Q: The target is a DUF6457 domain-containing protein from Nesterenkonia: MAESNPLAEGPQKTEQQAAREAIDLWVRELTHHLEIEDVEIDIDALLKLAGQAAHTIVRPSAPITTFLVGYVTGLAEASGQADYTKAVRAASRVAEQLLERRSQAVG
The starting minibinder is: SLEEELEELKKKVKEYLSPREARIFIMVLEDAAAEGGDDEEVDKAVSMQKNVPEEDKEELKEIARKIVKVFRKIEEANQ

The two are predicted to dock like this:
Amino acid sequence: MAESNPLAEGPQKTEQQAAREAIDLWVRELTHHLEIEDVEIDIDALLKLAGQAAHTIVRPSAPITTFLVGYVTGLAEASGQADYTKAVRAASRVAEQLLERRSQAVG
Amino acid sequence: SLEEELEELKKKVKEYLSPREARIFIMVLEDAAAEGGDDEEVDKAVSMQKNVPEEDKEELKEIARKIVKVFRKIEEANQ
């Protein structure tokens, strides 16, 4: 077993913490420029869905899955058929159920 | 079967809504079933369908309530 580096830094911002902060800043900037700051984006839920797609299908399916869910969410809201919160939850459920069925079939 | 009953009810929804509108409406109803929504929540979902004439909304509410019940029965059968 290799010896620890005695000069290793103590707790610092982890790679995951830095990445999440970068995502938060980017989402804030993008929603501002798209003029959708009033939408309560659930980043954790989106990342969870993306991870589920990446693990179940392949890694590149993650951004495609979240894009499709977002697209249907926008259609539902724009047509007045549902508010944002219900629309994104409903569309996410469709994707999650398909991914779950595929994961169970594989085994 | 519950699946056959659900497909028949979905056909009835398509008598009131375009294919895209119906798909969105049905996914909203499925979510309502999963979240434990009552008839008031289902009726609200119907009232939001602005391309459905008021005279048809009462029938659509009846269909939607049946759809939610069938989704719940399917969910219960899978437990």

A: All structures and outcomes here come from computation, so any ranking reflects predicted binding rather than a measurement.

Q: The first trial makes F25Y and E30P in the binder's helix 2. What happens?

A: Predicted binding is greatly reduced, and the variant cannot be placed reliably on the target. F25 only grazed the target's Q81, and E30 its V94 and Q97. Proline may disrupt the helix, though its effect is inseparable from that of the tyrosine.

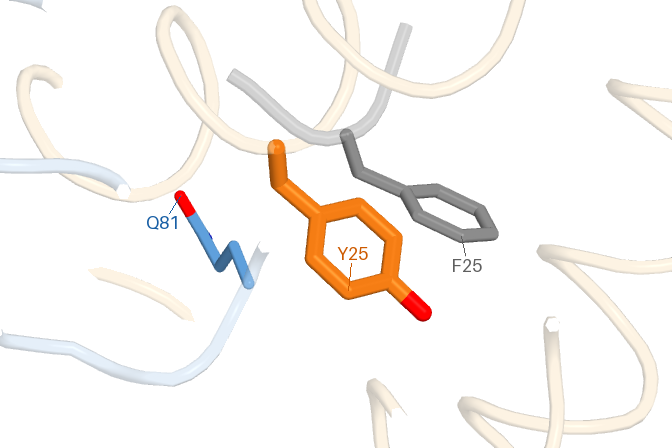
F25Y beside target Q81, with the old side chain gray, the new one orange and the target blue. These views use one predicted model apiece and draw its polar contacts as dashes; only those that persist from model to model count as bonds in the text.

Q: What about M27L, D31E and E35F, along the same helix?

A: The variant ranks far worse, with no dependable binding geometry. M27 lay against the target's V72, A90 and A91, while D31 formed salt bridges with its R89 and R93, and E35 with R93. Reshaping the hydrophobic contact and removing an acid could both hurt.

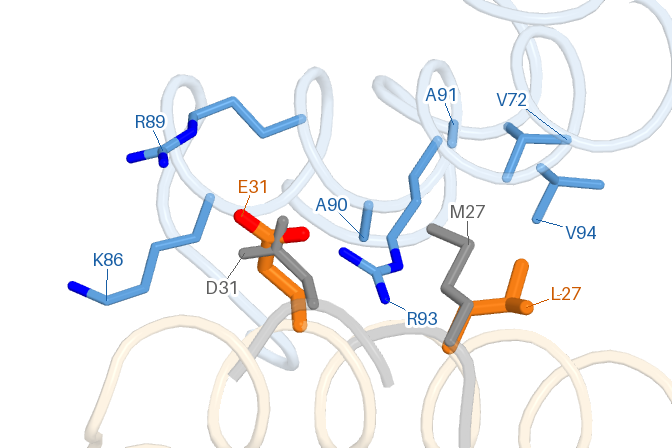
D31E and M27L with target V72, K86, R89, A90, A91, R93 and V94.

Q: How do I24L, E30L and D31K fare?

A: They are expected to reduce affinity sharply, and the placement is uncertain. In helix 2, I24 rested on the target's L75, A76 and Q81, whereas E30 was peripheral. Lysine at 31 would face the arginines that aspartate paired with, so repulsion is a plausible contributor.

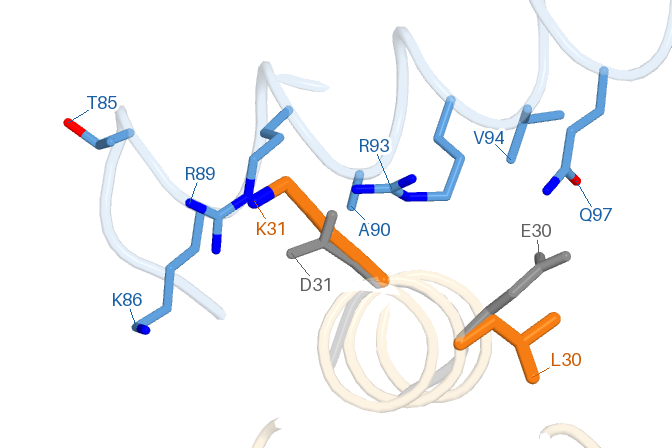
D31K and E30L, overlaid on the earlier pose, near target R89, R93, V94 and Q97.

Q: And E41Q alone, in helix 3?

A: It is a poorer predicted binder. The glutamate's salt bridge to the target's K86 gives way to a glancing contact. The binder's V28 and D31 now reach that lysine, D31 with a salt bridge, but apparently cannot make up for the lost charge.

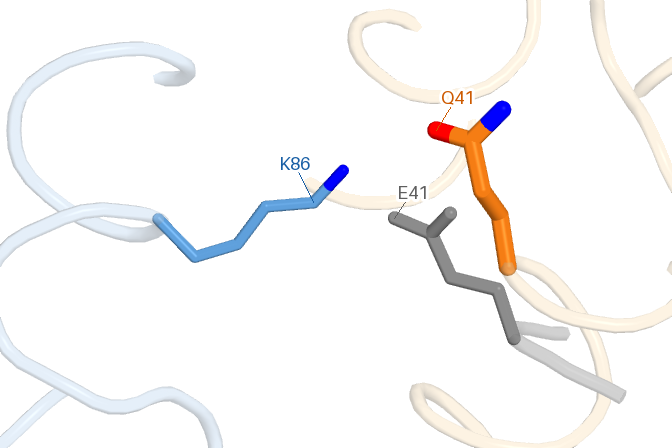
E41Q beside target K86.

Q: What comes of R20Y, I24M and E35Q in helix 2?

A: The design is far inferior by the score, and no trustworthy complex emerges. R20 and I24 both leaned on the target's L75, and E35 paired with its R93. A hydrophobic contact and a charge pair are altered together, so the cause stays open.

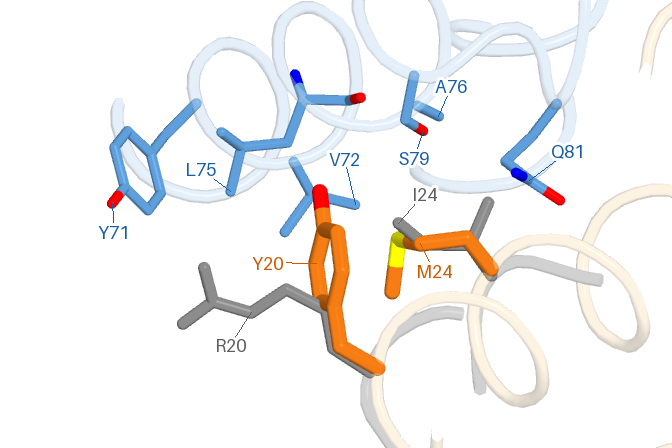
I24M and R20Y with target Y71, V72, L75, A76, S79 and Q81.

Q: Suppose M27V is paired with D31K.

A: Predicted binding drops steeply, again without a reliable placement. Valine may be too short to fill methionine's place by the target's V72, A90 and A91, and lysine reverses the charge facing its R89 and R93.

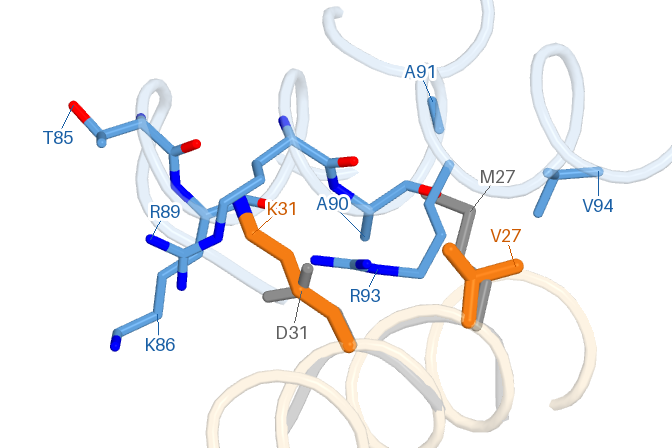
D31K and M27V, overlaid on the earlier pose, near target R89, A90, A91, R93 and V94.

Q: What does E21K do, early in helix 2?

A: It ranks worse. Like glutamate, lysine lies against the target's Q81 and keeps the hydrogen bond involving backbone, so the contacts do not explain the decline.

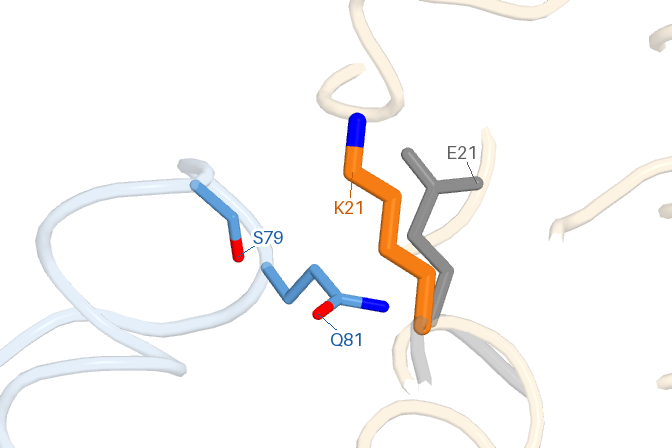
E21K with target S79 and Q81.

Q: And E21I at the same spot?

A: Predicted binding is reduced. Isoleucine only brushes the target's S79 and Q81, the hydrogen bond disappears, and the binder's M48 leaves the target's A82. Those losses may matter, although lysine kept the bond and also fell behind.

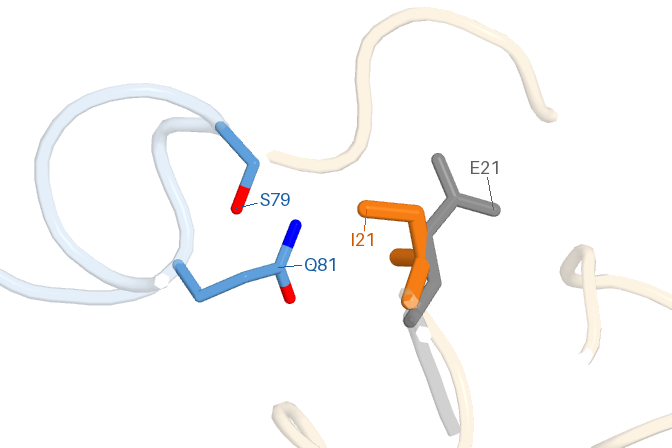
E21I with target S79 and Q81.

Q: The next trial combines D31Y, A34L and E35R in helix 2. How does it compare?

A: It is inferior by the score. Y31 still contacts the target's R89 and A90, and L34 its R93, but the salt bridges from 31 and 35 are gone, and R35 approaches the target's positive K86. Contacts around its Q81 and A82 also rearrange. Losing charge complementarity is the likely cost.

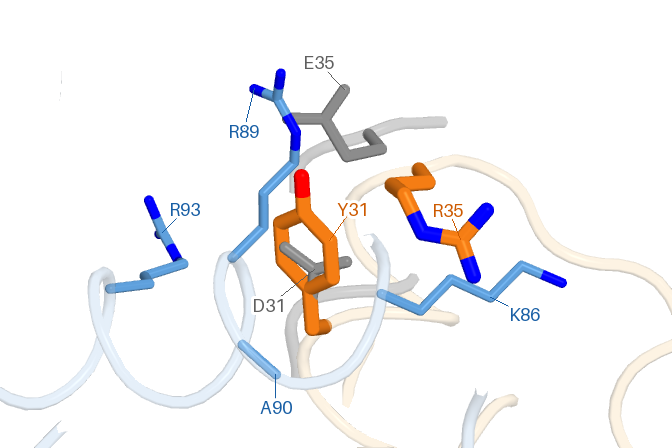
D31Y and E35R with target K86, R89, A90 and R93.

Q: What about L17K, in the loop before helix 2, with V28L in the helix?

A: Predicted binding is improved, and this becomes the parent sequence. L17 had no lasting contact, but lysine hydrogen-bonds to the target's Q81. V28 skimmed the target's A82 and A90, while the longer leucine settles against Q81 and A82. Together they seem to outweigh the packing that the binder's E21, I24 and M48 lose on that loop.

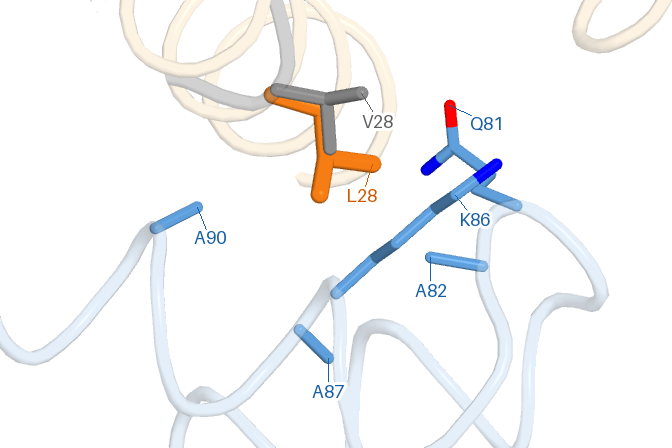
V28L with target Q81, A82, K86, A87 and A90.

Q: How does I24V fare on that parent?

A: It is a much poorer predicted binder. Valine, one carbon smaller, keeps the target's A76 but loses its L75, and the binder's Q49 slips off the target's Q81. This helix 2 position appears to need enough reach to cover the hydrophobic patch.

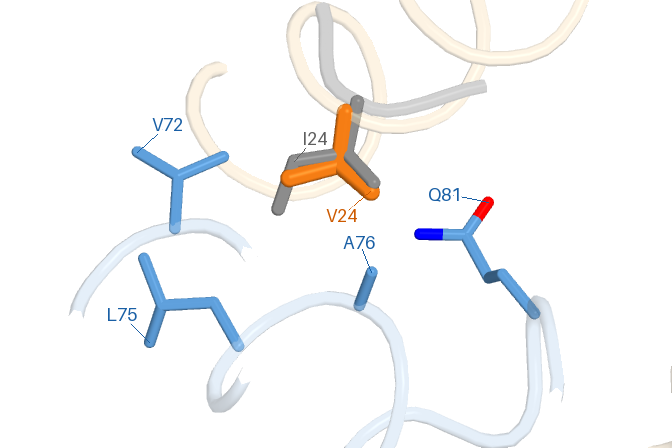
I24V with target V72, L75, A76 and Q81.

Q: And its neighbor, with F25W?

A: The change is expected to enhance affinity and joins the parent sequence. Phenylalanine hardly reached the target's Q81, whereas tryptophan rests against it, probably because the larger ring offers more surface.

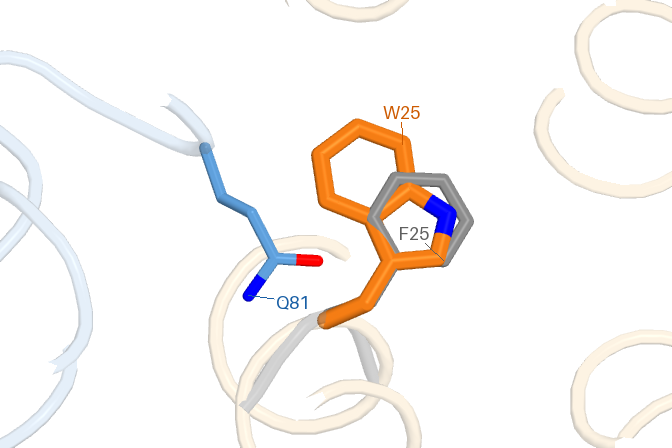
F25W beside target Q81.

Q: What follows from M27F and E35A in helix 2, plus M48A in helix 3?

A: The variant ranks far worse. F27 meets the same target residues as methionine, V72, A90, A91 and V94, though a rigid ring may fit less well. A35 gives up the salt bridge to the target's R93, the clearest loss. Position 48 stays marginal beside the target's G80.

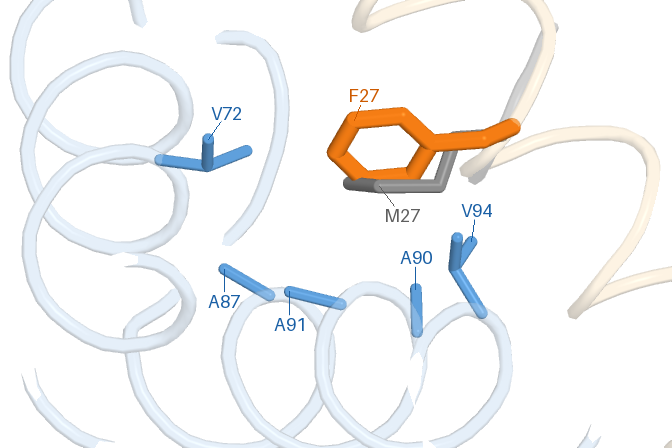
M27F with target V72, A87, A90, A91 and V94.

Q: What if W25N is made alone?

A: Predicted binding is greatly reduced. Asparagine scarcely reaches the target's Q81. The binder's K17 also loses its hydrogen bond there, and E21 its contact with the target's S79, although I24 regains Q81. The large ring may help hold this whole region in place.

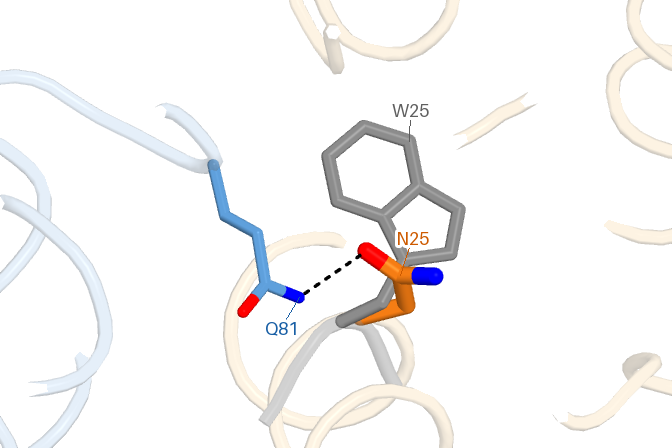
W25N beside target Q81.

Q: How about P19E and A32E in helix 2, with E75R in helix 4?

A: The result is a better predicted binder, and all three enter the parent sequence. Alanine 32 made no regular contact, but glutamate forms salt bridges with the target's K86 and R89. Position 19 stays off the interface, and the binder's R75 lands near the target's R93, a potential repulsion. E32 is the likeliest source of the gain, though it is not tested alone.

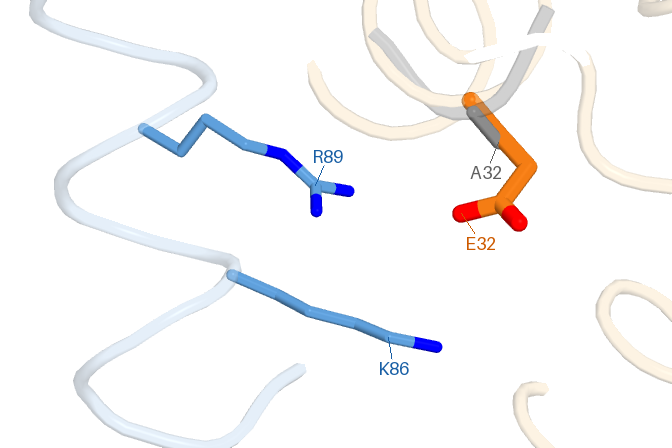
A32E with target K86 and R89.

Q: What do D31E and E35D do, swapping acid lengths in helix 2?

A: They are expected to reduce affinity substantially. E31 keeps aspartate's contacts. D35 forms salt bridges with the target's K86, R89 and R93 but loses glutamate's packing against the arginines, and the binder's E32 loses its bridge to R89. With charge conserved, geometry may be responsible, but the contacts explain the size of the drop poorly.

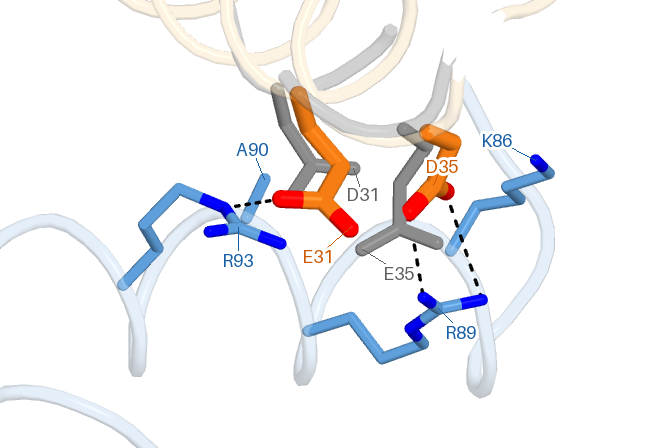
D31E and E35D with target K86, R89, A90 and R93.

Q: And E32Q, with Q49S and N51I in the loop after helix 3?

A: The design is far inferior by the score. Neutral Q32 loses the bridges to the target's K86 and R89, though the binder's E35 picks up R89. The shorter S49 leaves the target's Q81 and just grazes G80, and I51 loses asparagine's faint contact with the target's S79. Either region could account for the decline.

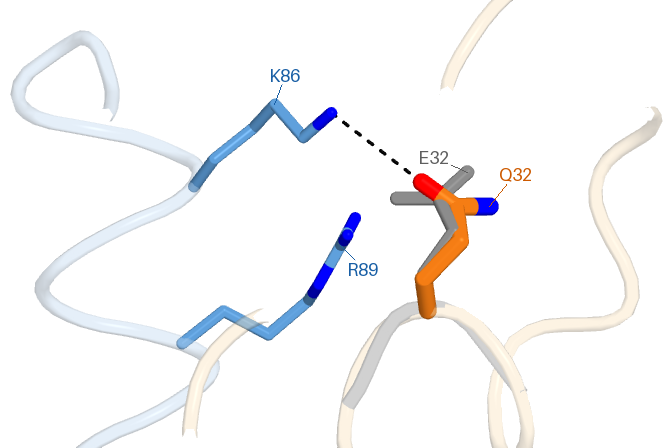
E32Q with target K86 and R89.

Q: What happens with W25I and D31Q in helix 2?

A: The variant ranks far worse, and its position on the target is unresolved. It removes both the ring against the target's Q81 and the charge paired with its R89 and R93, plausibly weakening two separate anchors.

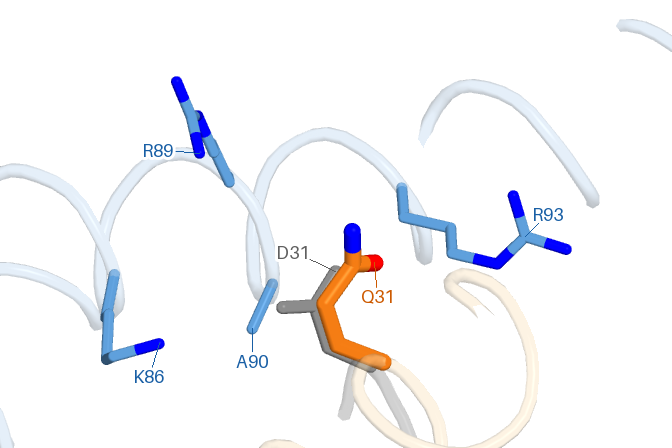
D31Q with target K86, R89, A90 and R93.

Q: How does D31K fare alongside R75T in helix 4?

A: Predicted binding falls sharply. Threonine removes the positive charge near the target's R93, but K31 sits against its R89, A90 and R93 without aspartate's salt bridges. The binder's E32, A34 and E35 also lose contacts with those arginines, while N51 gains a hydrogen bond to the target's S79 backbone. Charge reversal at 31 is the more probable cause.

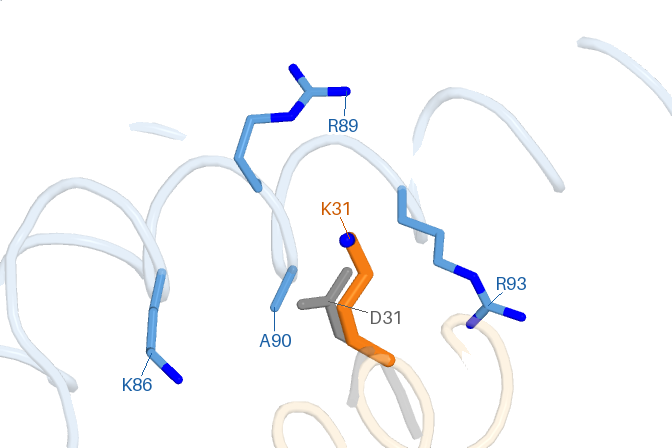
D31K with target K86, R89, A90 and R93.

Q: Which design comes out best overall?

A: The one carrying L17K, P19E, F25W, V28L, A32E and E75R. It ranks far better than the start and has a confidently predicted interface. Its sequence is: SLEEELEELKKKVKEYKSEREARIWIMLLEDEAAEGGDDEEVDKAVSMQKNVPEEDKEELKEIARKIVKVFRKIREANQ

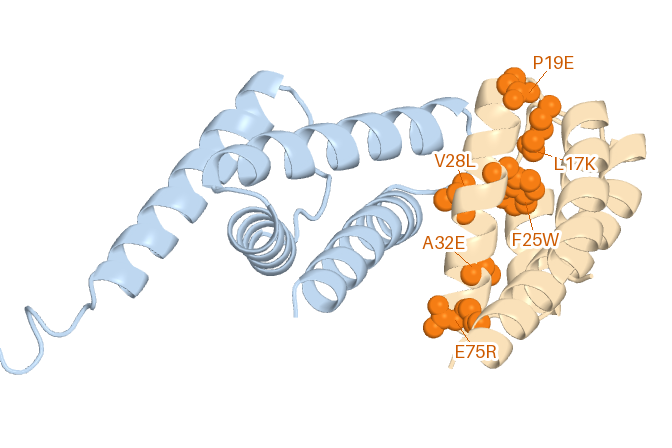
The final complex, with the target pale blue, the binder pale orange and side chains that differ from the start as orange spheres.

Q: What does this target want from a binder?

A: The predictions favor an interface carried mainly by helix 2, with hydrophobic side chains of the right size in the middle. The binder's I24 covers the target's L75 and A76, and even trimming it to valine is costly. M27 sits against the target's V72, A90, A91 and V94.

Around the target's loop from S79 to A82, they favor a large aromatic at binder position 25 and glutamate at 21, each supported by single changes. Lysine at 17 and leucine at 28 help as a pair, and Q49 adds a further contact with the target's Q81.

Facing the target's K86, R89 and R93, they favor acids: the binder's D31, E32, E35 and E41. Only E41 is tested alone, but every variant that replaces one of these ranks worse, as does every variant replacing M27.

The predictions argue against shrinking 24 or 25, against neutral or positive side chains in the acidic cluster, and against assuming that aspartate and glutamate are interchangeable there.